Edits to an antibody Fv against a DUF5666 domain-containing protein

The starting design is an antibody Fv, modelled with loops from both its heavy chain (HC) and light chain (LC) resting on a DUF5666 domain-containing protein. All structures and binding outcomes here come from computation, not experiment.

Target sequence: MANSEGPVLLSGGKTVAVAGTAEAIVSASRRVKSVVIIAKSGNTNRVYVGGADVNSATNGGLSAGQSVTIESVEWLDLADIYLNVGFNGEGVDFYAVKA

Starting design: VH: QVQLVQSGAEVKKPGASVKVSCKASGYTFTDYHTSWVRQAPGQGLEWMGVINKDGGTRYAQKLQGRVTMTTDTSTSTAYMELRSLRSDDTAVYYCARLDDIRFDVWGQGTTVTVSS VL: DIQMTQSPSSLSASVGDRVTITCRASEDVGGELSWYQQKPGKAPKLLIYAADTLETGVPSRFSGSGSGTDFTLTISSLQPEDFATYYCQQSFSGFTFGQGTKLEIK

Modelled complex:
């Protein structure tokens, strides 16, 4: 018996393996209504959040501990959210509400 | 007032180590990174590394293996130790406060002289 | 590590001149670029951060521009107190400095 009541909260993290290269925050497609993305407190430099072409010129990025919320009226796919960093192993934590 | 006060000048022989202290006051020490920058006589600024507000470190590639940066949060003091000193390590050593973008507050500098 | 190259290494100018100093990064640093002024025997002083944002208390004759790999510091009308060495510094990956530009009185 399937049960779809209420929002299901999921959480995760992503560290960028290759600095200077945009990497998706998840490896598999996941539809969500919203996500809060939080730069890890141990980051030295800023992390840049965006689409597959994100880099340090795309926006101002997130300092350690800063966050951004991304929401959609219908849904968004976590696999379409990318990170770029200046140093390997820097990244984010995230919390999302499933669609 | 925000300030960084460094330990006094040092004279060392090649092969020795030096440890410079940097005492912060006037701000919440654990809200900022602390970075170290050196300047050889007549030369430019050289970034040495950073100790993050949570204690993690990143060092300039040139100094990997020879430098250690630490903090004592109970005294709001940062330390930089440079080992296996050579004559070309003669420089003024600065600590600076860093919020992951810019060095907005600098210490007065500590002269380290390495000579035989 | 990202290399920062400044141009020129030195220049001579007169009070009232407009001066431009350039900085090139070996890799794209976006807008993560700061400018510092240093006078002999003193610690560096922050002038500009985020490529074009003036630090509090810095005179408006200083301005910065650029993004990516090419950046410029401009002093619109030199004053006697502006003769110093100027450094750019990237903050995308670590915090490396350019080699400096010495601005001398003509």
């Amino acid at each position: 018996m399937a049960n779809s009541e209420g929002p299901v909260l999921l959480s995760g993290g992503k560290t960028v393996a290759v600095a200077g290269t945009a990497e998706a925050i998840v490896s598999a497609s996941r539809r969500v209504k919203s996500v809060v993305i939080i730069a890890k407190s141990g980051n030295t430099n800023r992390v840049y959040v965006g689409g597959a072409d994100v880099n340090s010129a795309t926006n101002g990025g997130l300092s350690a501990g800063q966050s951004v919320t991304i929401e959609s009226v219908e849904w968004l796919d976590l696999a379409d959210i990318y990170l770029n960093v200046g140093f390997n192993g820097e990244g984010v934590d995230f919390y999302a509400v499933k669609a | 007032q925000v300030q960084l006060v460094q330990s006094g000048a040092e004279v060392k022989k090649p092969g020795a180590s030096v440890k410079v202290s940097c005492k912060a006051s006037g701000y919440t020490f654990t809200d900022y990174h602390t970075s170290w920058v050196r300047q050889a006589p007549g030369q430019g600024l050289e970034w040495m590394g950073v100790i993050n507000k949570d204690g993690g470190t990143r060092y300039a590639q040139k100094l990997q293996g020879r430098v250690t940066m630490t903090t004592d949060t109970s005294t709001s003091t940062a330390y930089m130790e440079l080992r296996s000193l050579r004559s070309d390590d003669t420089a003024v050593y600065y600590c600076a406060r860093l919020d992951d973008i810019r060095f907005d507050v600098w210490g007065q500098g500590t002269t380290v002289t390495v000579s035989s | 590590d990202i290399q920062m190259t400044q141009s020129p290494s030195s220049l001579s100018a007169s009070v009232g001149d407009r001066v431009t100093i350039t900085c090139r990064a070996s890799e794209d640093v976006g807008g993560e670029l700061s400018w510092y002024q240093q006078k002999p025997g003193k610690a560096p002083k922050l002038l500009i951060y985020a490529a074009d944002t003036l630090e509090t208390g810095v005179p408006s004759r200083f301005s910065g521009s650029g993004s990516g790999t090419d950046f410029t510091l401009t002093i619109s009308s030199l004053q006697p107190e502006d003769f110093a060495t100027y450094y750019c510094q990237q903050s995308f990956s670590g915090f490396t400095f350019g080699q400096g530009t010495k601005l001398e009185i003509k």

Numbering is sequential along each chain, not by an antibody scheme. Binder residues always carry HC or LC, and all others belong to the target.

HC Asn52 hydrogen-bonds to target Gly42 and Thr44, while HC Arg58 and HC Asp100 form salt bridges with Glu90 and Arg46, respectively. The backbones of LC Ser91 and LC Gly94 hold target Asn45. LC Phe92 lies against Tyr48, Ser56, Val85 and Gly86, and LC Glu32 hydrogen-bonds to Tyr48.

1. The predicted effect of HC Asp54→Glu with LC Ser93→Thr is an improvement in binding over the start. HC Asp54 only grazes target Ser41, whereas glutamate, one carbon longer, hydrogen-bonds to it. LC Thr93 gives up serine's hydrogen bond to the Gly86 backbone but adds contact with Ala19. Either edit could be responsible, and both enter the baseline, the design on which the next step builds.

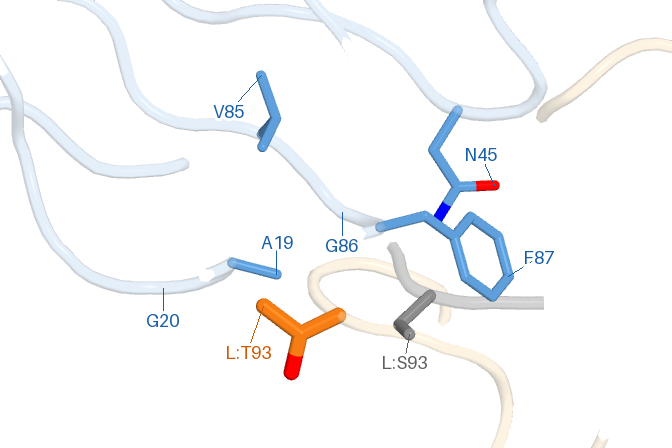
LC Ser93→Thr, with the old side chain in gray, the new one in orange, and target residues including Ala19 and Gly86 in blue. The close-ups each come from a single predicted structure, whose polar contacts are dashed; the description keeps to bonds found in a majority of the models.

2. Together, LC Phe92→Tyr and LC Thr93→Leu increase predicted affinity. Tyrosine keeps the ring against target Tyr48, Asn55 and Ser56 and adds a hydrogen bond to Asn84, although a backbone bond to Asn45 goes. Leucine offers Ala19 and Gly86 a larger nonpolar surface, which plausibly suits these small residues. Both edits are carried forward.

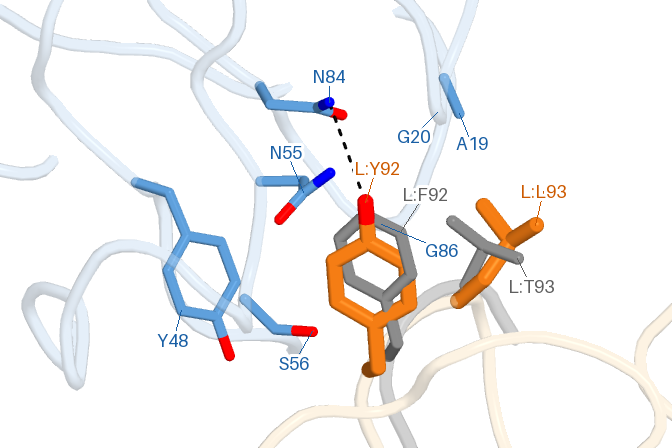
LC Phe92→Tyr and LC Thr93→Leu beside target Ala19, Tyr48, Ser56, Asn84 and Gly86.

3. The model says HC Ile101→Val with LC Ser91→Arg weakens the interface. Valine loses isoleucine's contact with target Arg46. LC Arg91 keeps the backbone bond to Asn45 and adds a hydrogen bond to Thr44, but the salt bridge from HC Asp100 to Arg46 disappears. Added positive charge may disturb that pairing, though the edits are not separated. The baseline stays.

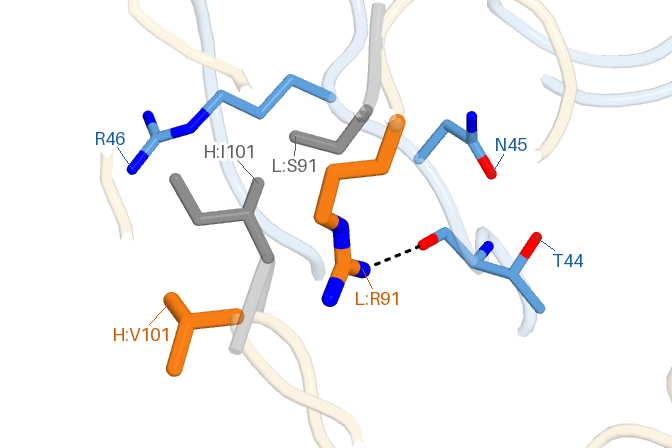
LC Ser91→Arg and HC Ile101→Val with target Thr44, Asn45 and Arg46.

4. The pair LC Tyr92→Pro and LC Leu93→Ser is predicted to underperform the baseline by a wide margin. The variant cannot be placed reliably, so its contacts are unknown. Proline removes the ring lying on target Tyr48 and constrains the loop, while serine offers Ala19 little nonpolar surface. Either could matter, and neither is kept.

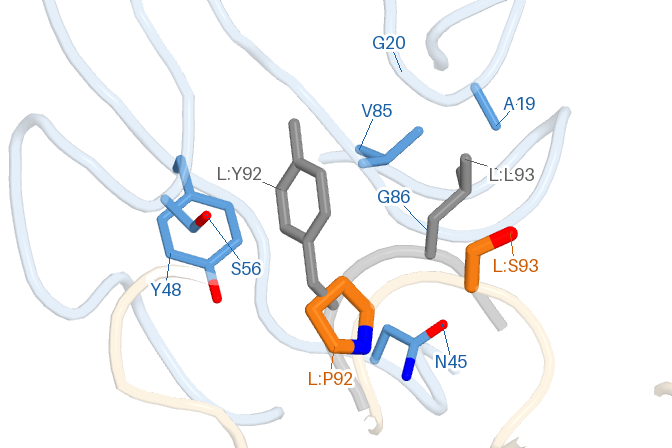
LC Tyr92→Pro and LC Leu93→Ser laid onto the earlier pose, near target Ala19, Tyr48, Ser56 and Gly86.

5. The effect of LC Gly94→Phe is a large reduction in predicted binding. In the baseline, this glycine's backbone hydrogen-bonds to both target Asn45 and Gly86. With phenylalanine, no dependable arrangement emerges. Such a close backbone approach probably leaves no room for a ring, so glycine stays.

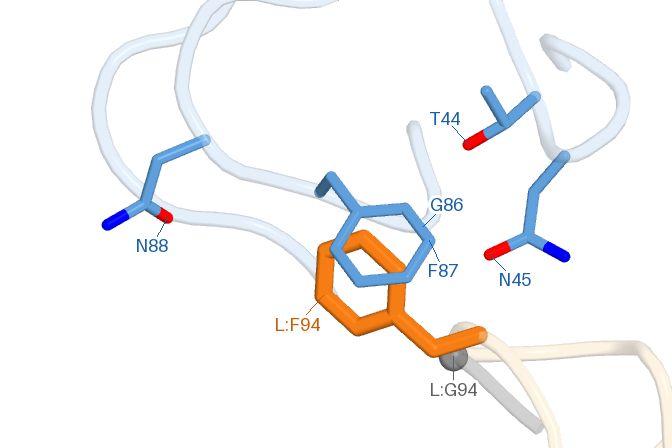
LC Gly94→Phe superimposed on the earlier pose, with target Asn45, Gly86 and Phe87.

6. Combining HC Glu54→Asp with LC Ser91→Gly decreases expected affinity. The shorter aspartate loses the hydrogen bond and packing with target Ser41 and only brushes Gly42. LC Gly91 still makes the backbone bond to Asn45. Lost reach is a reasonable explanation, though a more flexible LC loop could contribute. Both edits are dropped.

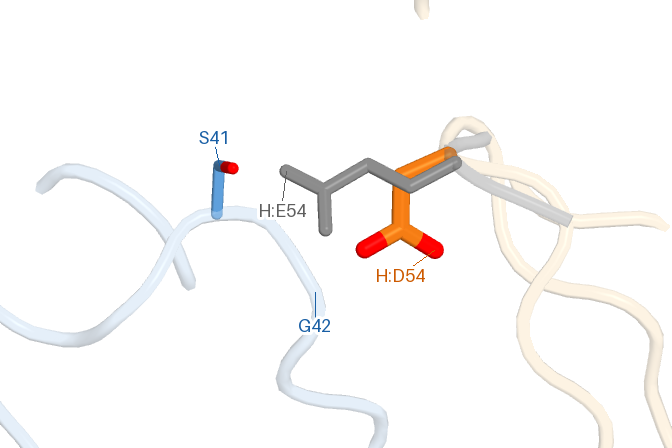
HC Glu54→Asp beside target Ser41 and Gly42.

7. In the model, HC Glu54→Lys with LC Ser91→Gly greatly weakens the interface. Lysine reaches target Ser41 and Gly42 but makes no hydrogen bond. LC Gly91 again holds Asn45, while LC Glu32 loses its packing against Tyr48. Since step 6 shares the glycine, lysine appears less suitable than aspartate in this setting, for reasons the contacts leave unclear. The baseline is unchanged.

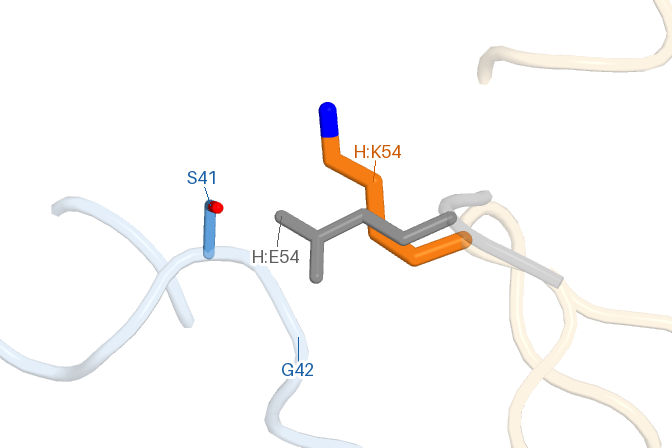
HC Glu54→Lys beside target Ser41 and Gly42.

8. The single edit HC Ile101→Gly is predicted to outperform the baseline. Isoleucine's contact with target Arg46 goes, and glycine merely skims Thr44. Elsewhere, LC Glu32 shifts from Tyr48 to Arg46, and LC Phe95 gains contact with Thr44. Removing bulk may let these neighbours settle more comfortably. The glycine joins the baseline.

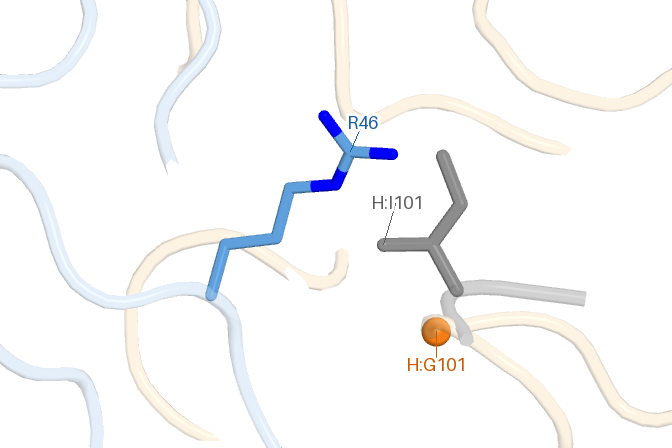
HC Ile101→Gly next to target Arg46.

9. Judged against the baseline, the computed effect of HC Asp100→Glu with LC Phe95→Tyr is a reduction in binding. Glutamate keeps the salt bridge to target Arg46 and hydrogen-bonds to Ser63. Tyrosine gains a hydrogen bond to Asn45 but leaves Thr44, and HC His33 loses its hold on Gly42 and Asn43. The new bonds may not repay the rearrangement around this target loop. Neither edit is retained.

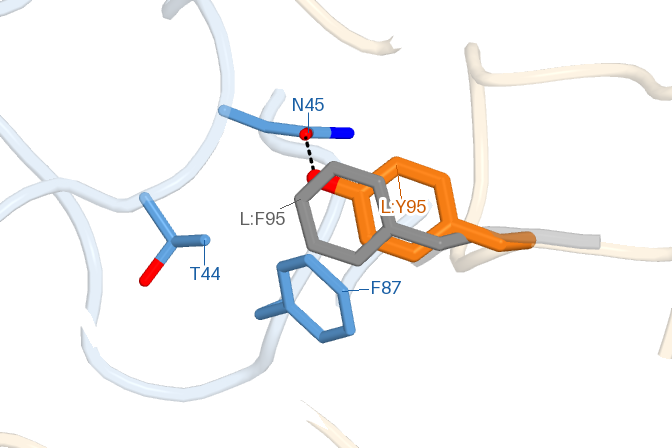
LC Phe95→Tyr with target Thr44, Asn45 and Phe87.

10. The edits HC Glu54→Arg and LC Tyr92→Arg increase modelled affinity. HC Arg54 preserves the hydrogen bond to target Ser41 and also rests on Gly42. LC Arg92 keeps tyrosine's packing against Tyr48 and Ser56 and its bond to Asn84, adding hydrogen bonds to Ser56 and the Val85 backbone. Arginine's length and multiple donors seem suited to these polar patches. Both edits go forward, their separate contributions unknown.

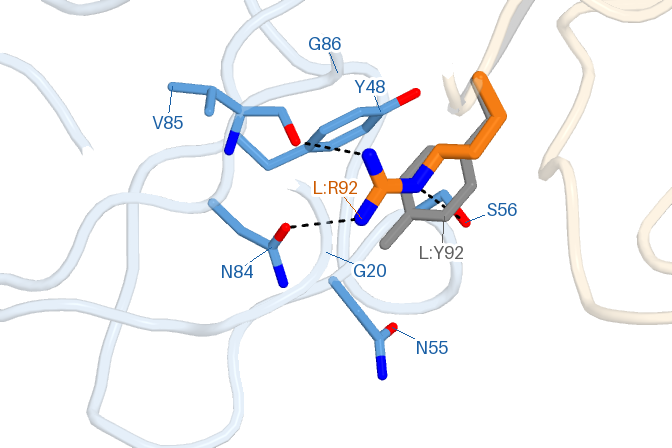
LC Tyr92→Arg among target Tyr48, Ser56, Asn84 and Val85.

11. The model indicates that HC Asn52→Thr with LC Arg92→Tyr weakens the interface. Threonine lacks asparagine's amide and loses the hydrogen bond to the target Gly42 backbone. Tyrosine still bonds to Asn84, but not to Ser56 or Val85. Each edit removes polar contacts, so either may account for the decline. The baseline stands.

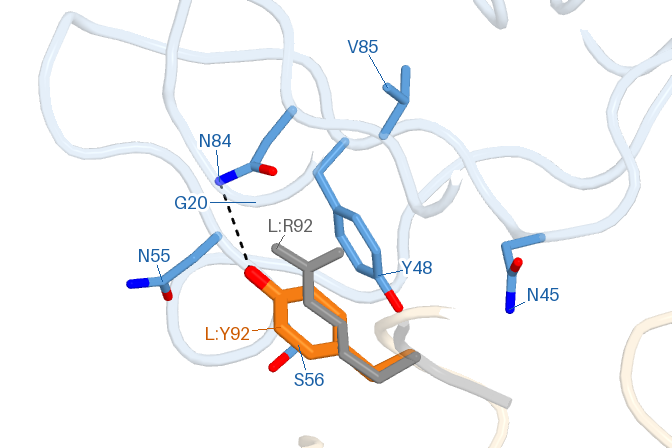
LC Arg92→Tyr with target Tyr48, Asn55, Ser56, Asn84 and Val85.

12. With HC Asp100→Pro and LC Arg92→Gln, the design is predicted to fall far below the baseline. Its position on the target is too uncertain to read contacts from. Proline cannot replace the salt bridge to target Arg46, and glutamine has less reach and fewer donors than arginine for spanning Ser56, Asn84 and Val85. Both are plausible causes, and both edits are discarded.

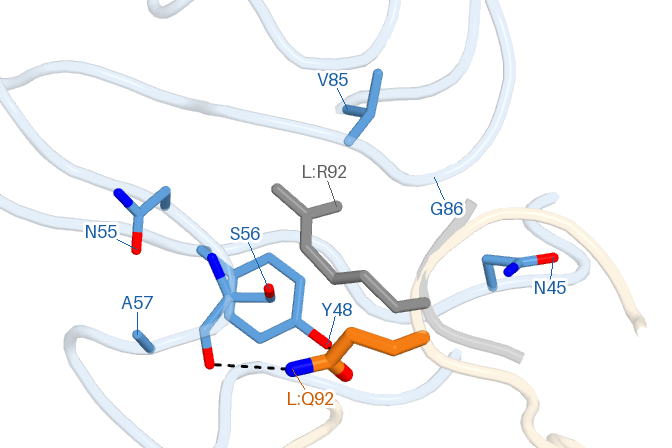
LC Arg92→Gln near target Tyr48, Ser56 and Val85.

13. The modelled effect of LC Phe95→Val on binding is a steep reduction. Phenylalanine lies against target Thr44 and Asn45, whereas the valine variant finds no convincing placement. A short, branched side chain probably cannot fill the ring's space at the centre of the site. Phenylalanine remains.

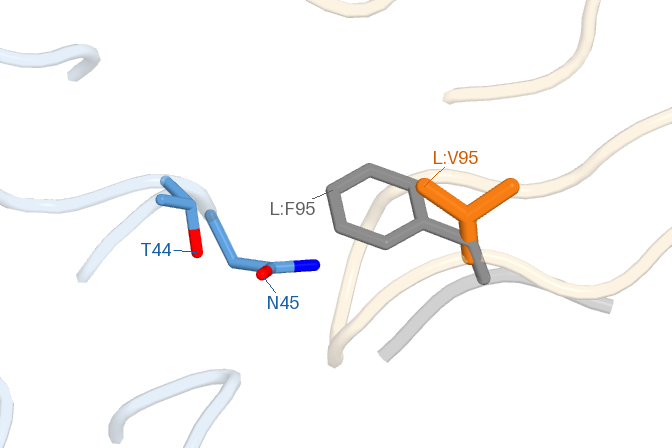
LC Phe95→Val overlaid on the earlier pose, beside target Thr44 and Asn45.

14. Making HC Arg54→Asp and LC Arg92→Phe together sharply decreases predicted affinity. Aspartate again falls short of target Ser41. Phenylalanine covers Tyr48, Asn55 and Ser56 but cannot make arginine's side-chain hydrogen bonds. HC His33 and HC Val50 also lose packing against Thr44. Loosening both chains' contacts at once may explain the size of the drop. The baseline keeps its arginines.

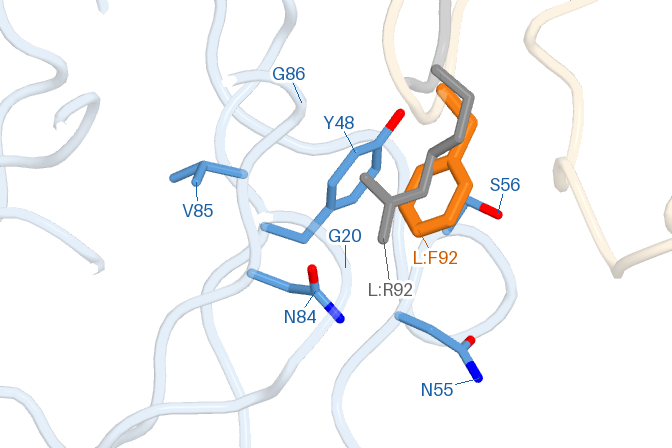
LC Arg92→Phe among target Tyr48, Asn55, Ser56 and Asn84.

15. According to the model, HC Leu98→Val with LC Glu32→Arg weakens the interface. HC Leu98 has only a glancing contact with target Thr44, and valine has no consistent one. LC Arg32 loses glutamate's hydrogen bond to Tyr48 and puts a positive charge beside Arg46. Repulsion is a likely contributor, although the HC edit may also matter. Neither is adopted.

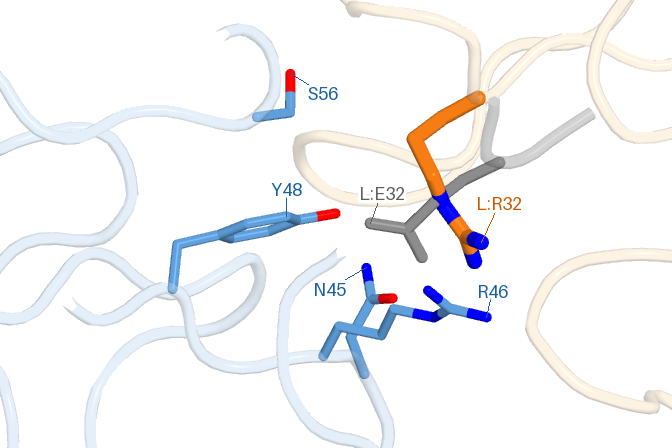
LC Glu32→Arg near target Arg46 and Tyr48.

16. On its own, LC Glu32→Trp is predicted to underperform the baseline severely. Glutamate lies against target Arg46 and hydrogen-bonds to Tyr48, while tryptophan yields no trustworthy complex. Taken with step 15, this suggests that a modestly sized acidic residue suits this spot better than a bulky or positive one. Glutamate stays.

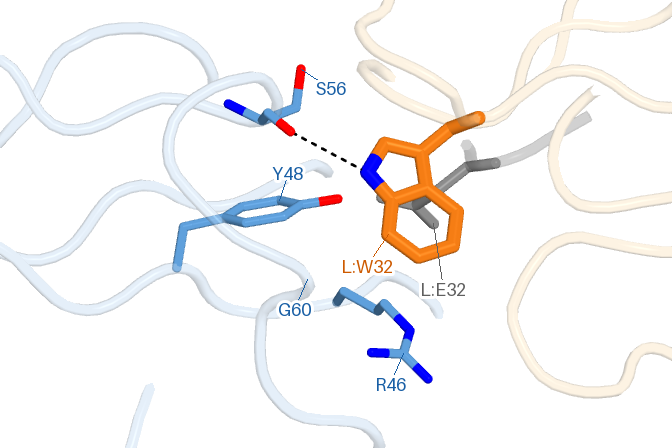
LC Glu32→Trp with target Arg46, Tyr48, Ser56 and Gly60.

17. The expected effect of HC Leu98→Ile with LC Leu93→Val is a large reduction in binding. The shorter LC Val93 scarcely reaches target Ala19 and Gly86, and HC Ile98 loses leucine's faint contact with Thr44. HC Lys53 also leaves Ser41. Lost packing may contribute, but these modest changes do not fully explain so large a drop. Both edits are set aside.

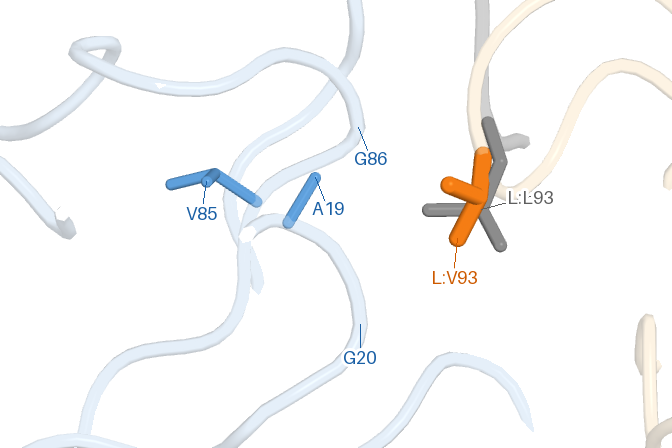
LC Leu93→Val beside target Ala19, Gly20, Val85 and Gly86.

The best design overall is the baseline from step 10, which is predicted to bind far better than the start. It carries HC Asp54→Arg, HC Ile101→Gly, LC Phe92→Arg and LC Ser93→Leu.

Final design: VH: QVQLVQSGAEVKKPGASVKVSCKASGYTFTDYHTSWVRQAPGQGLEWMGVINKRGGTRYAQKLQGRVTMTTDTSTSTAYMELRSLRSDDTAVYYCARLDDGRFDVWGQGTTVTVSS VL: DIQMTQSPSSLSASVGDRVTITCRASEDVGGELSWYQQKPGKAPKLLIYAADTLETGVPSRFSGSGSGTDFTLTISSLQPEDFATYYCQQSRLGFTFGQGTKLEIK

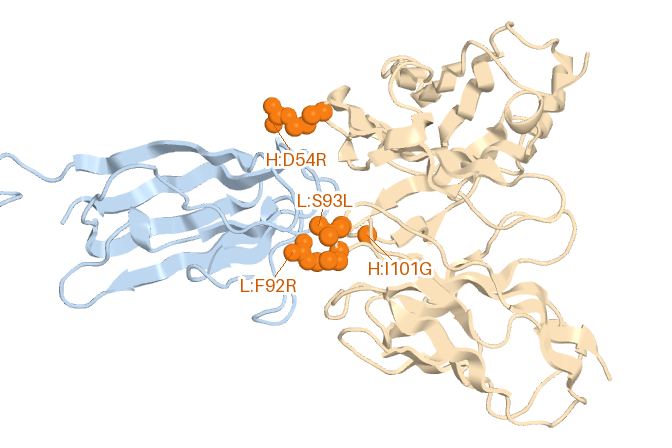
The whole final complex, with the target in pale blue, the binder in pale orange, and side chains that differ from the start as orange spheres.

The predictions favor a binder that fits closely around the target loop from Ser41 to Arg46. At the centre, single edits support glycine at LC 94, whose backbone bonds to Asn45 and Gly86, and a phenylalanine ring at LC 95 against Thr44 and Asn45. They also support glycine over isoleucine at HC 101, and glutamate over tryptophan at LC 32, beside Arg46 and Tyr48.

Around that centre the evidence comes from paired edits and is less certain. The favored designs have a long side chain at HC 54 that hydrogen-bonds to Ser41, which both glutamate and arginine do despite their opposite charges. They have arginine at LC 92 to combine packing against Tyr48 with bonds to Ser56, Asn84 and Val85, and leucine at LC 93 to cover Ala19 and Gly86. They retain HC Asn52, HC Leu98, LC Ser91 and the salt bridge from HC Asp100 to Arg46. The bridge from HC Arg58 to Glu90 also persists, though no edit tests it.

The predictions argue against bulk at LC 94, a small side chain at LC 95, and a large or positive one at LC 32. More tentatively, they disfavor aspartate or lysine at HC 54, shorter side chains at LC 93, and proline at LC 92 or HC 100.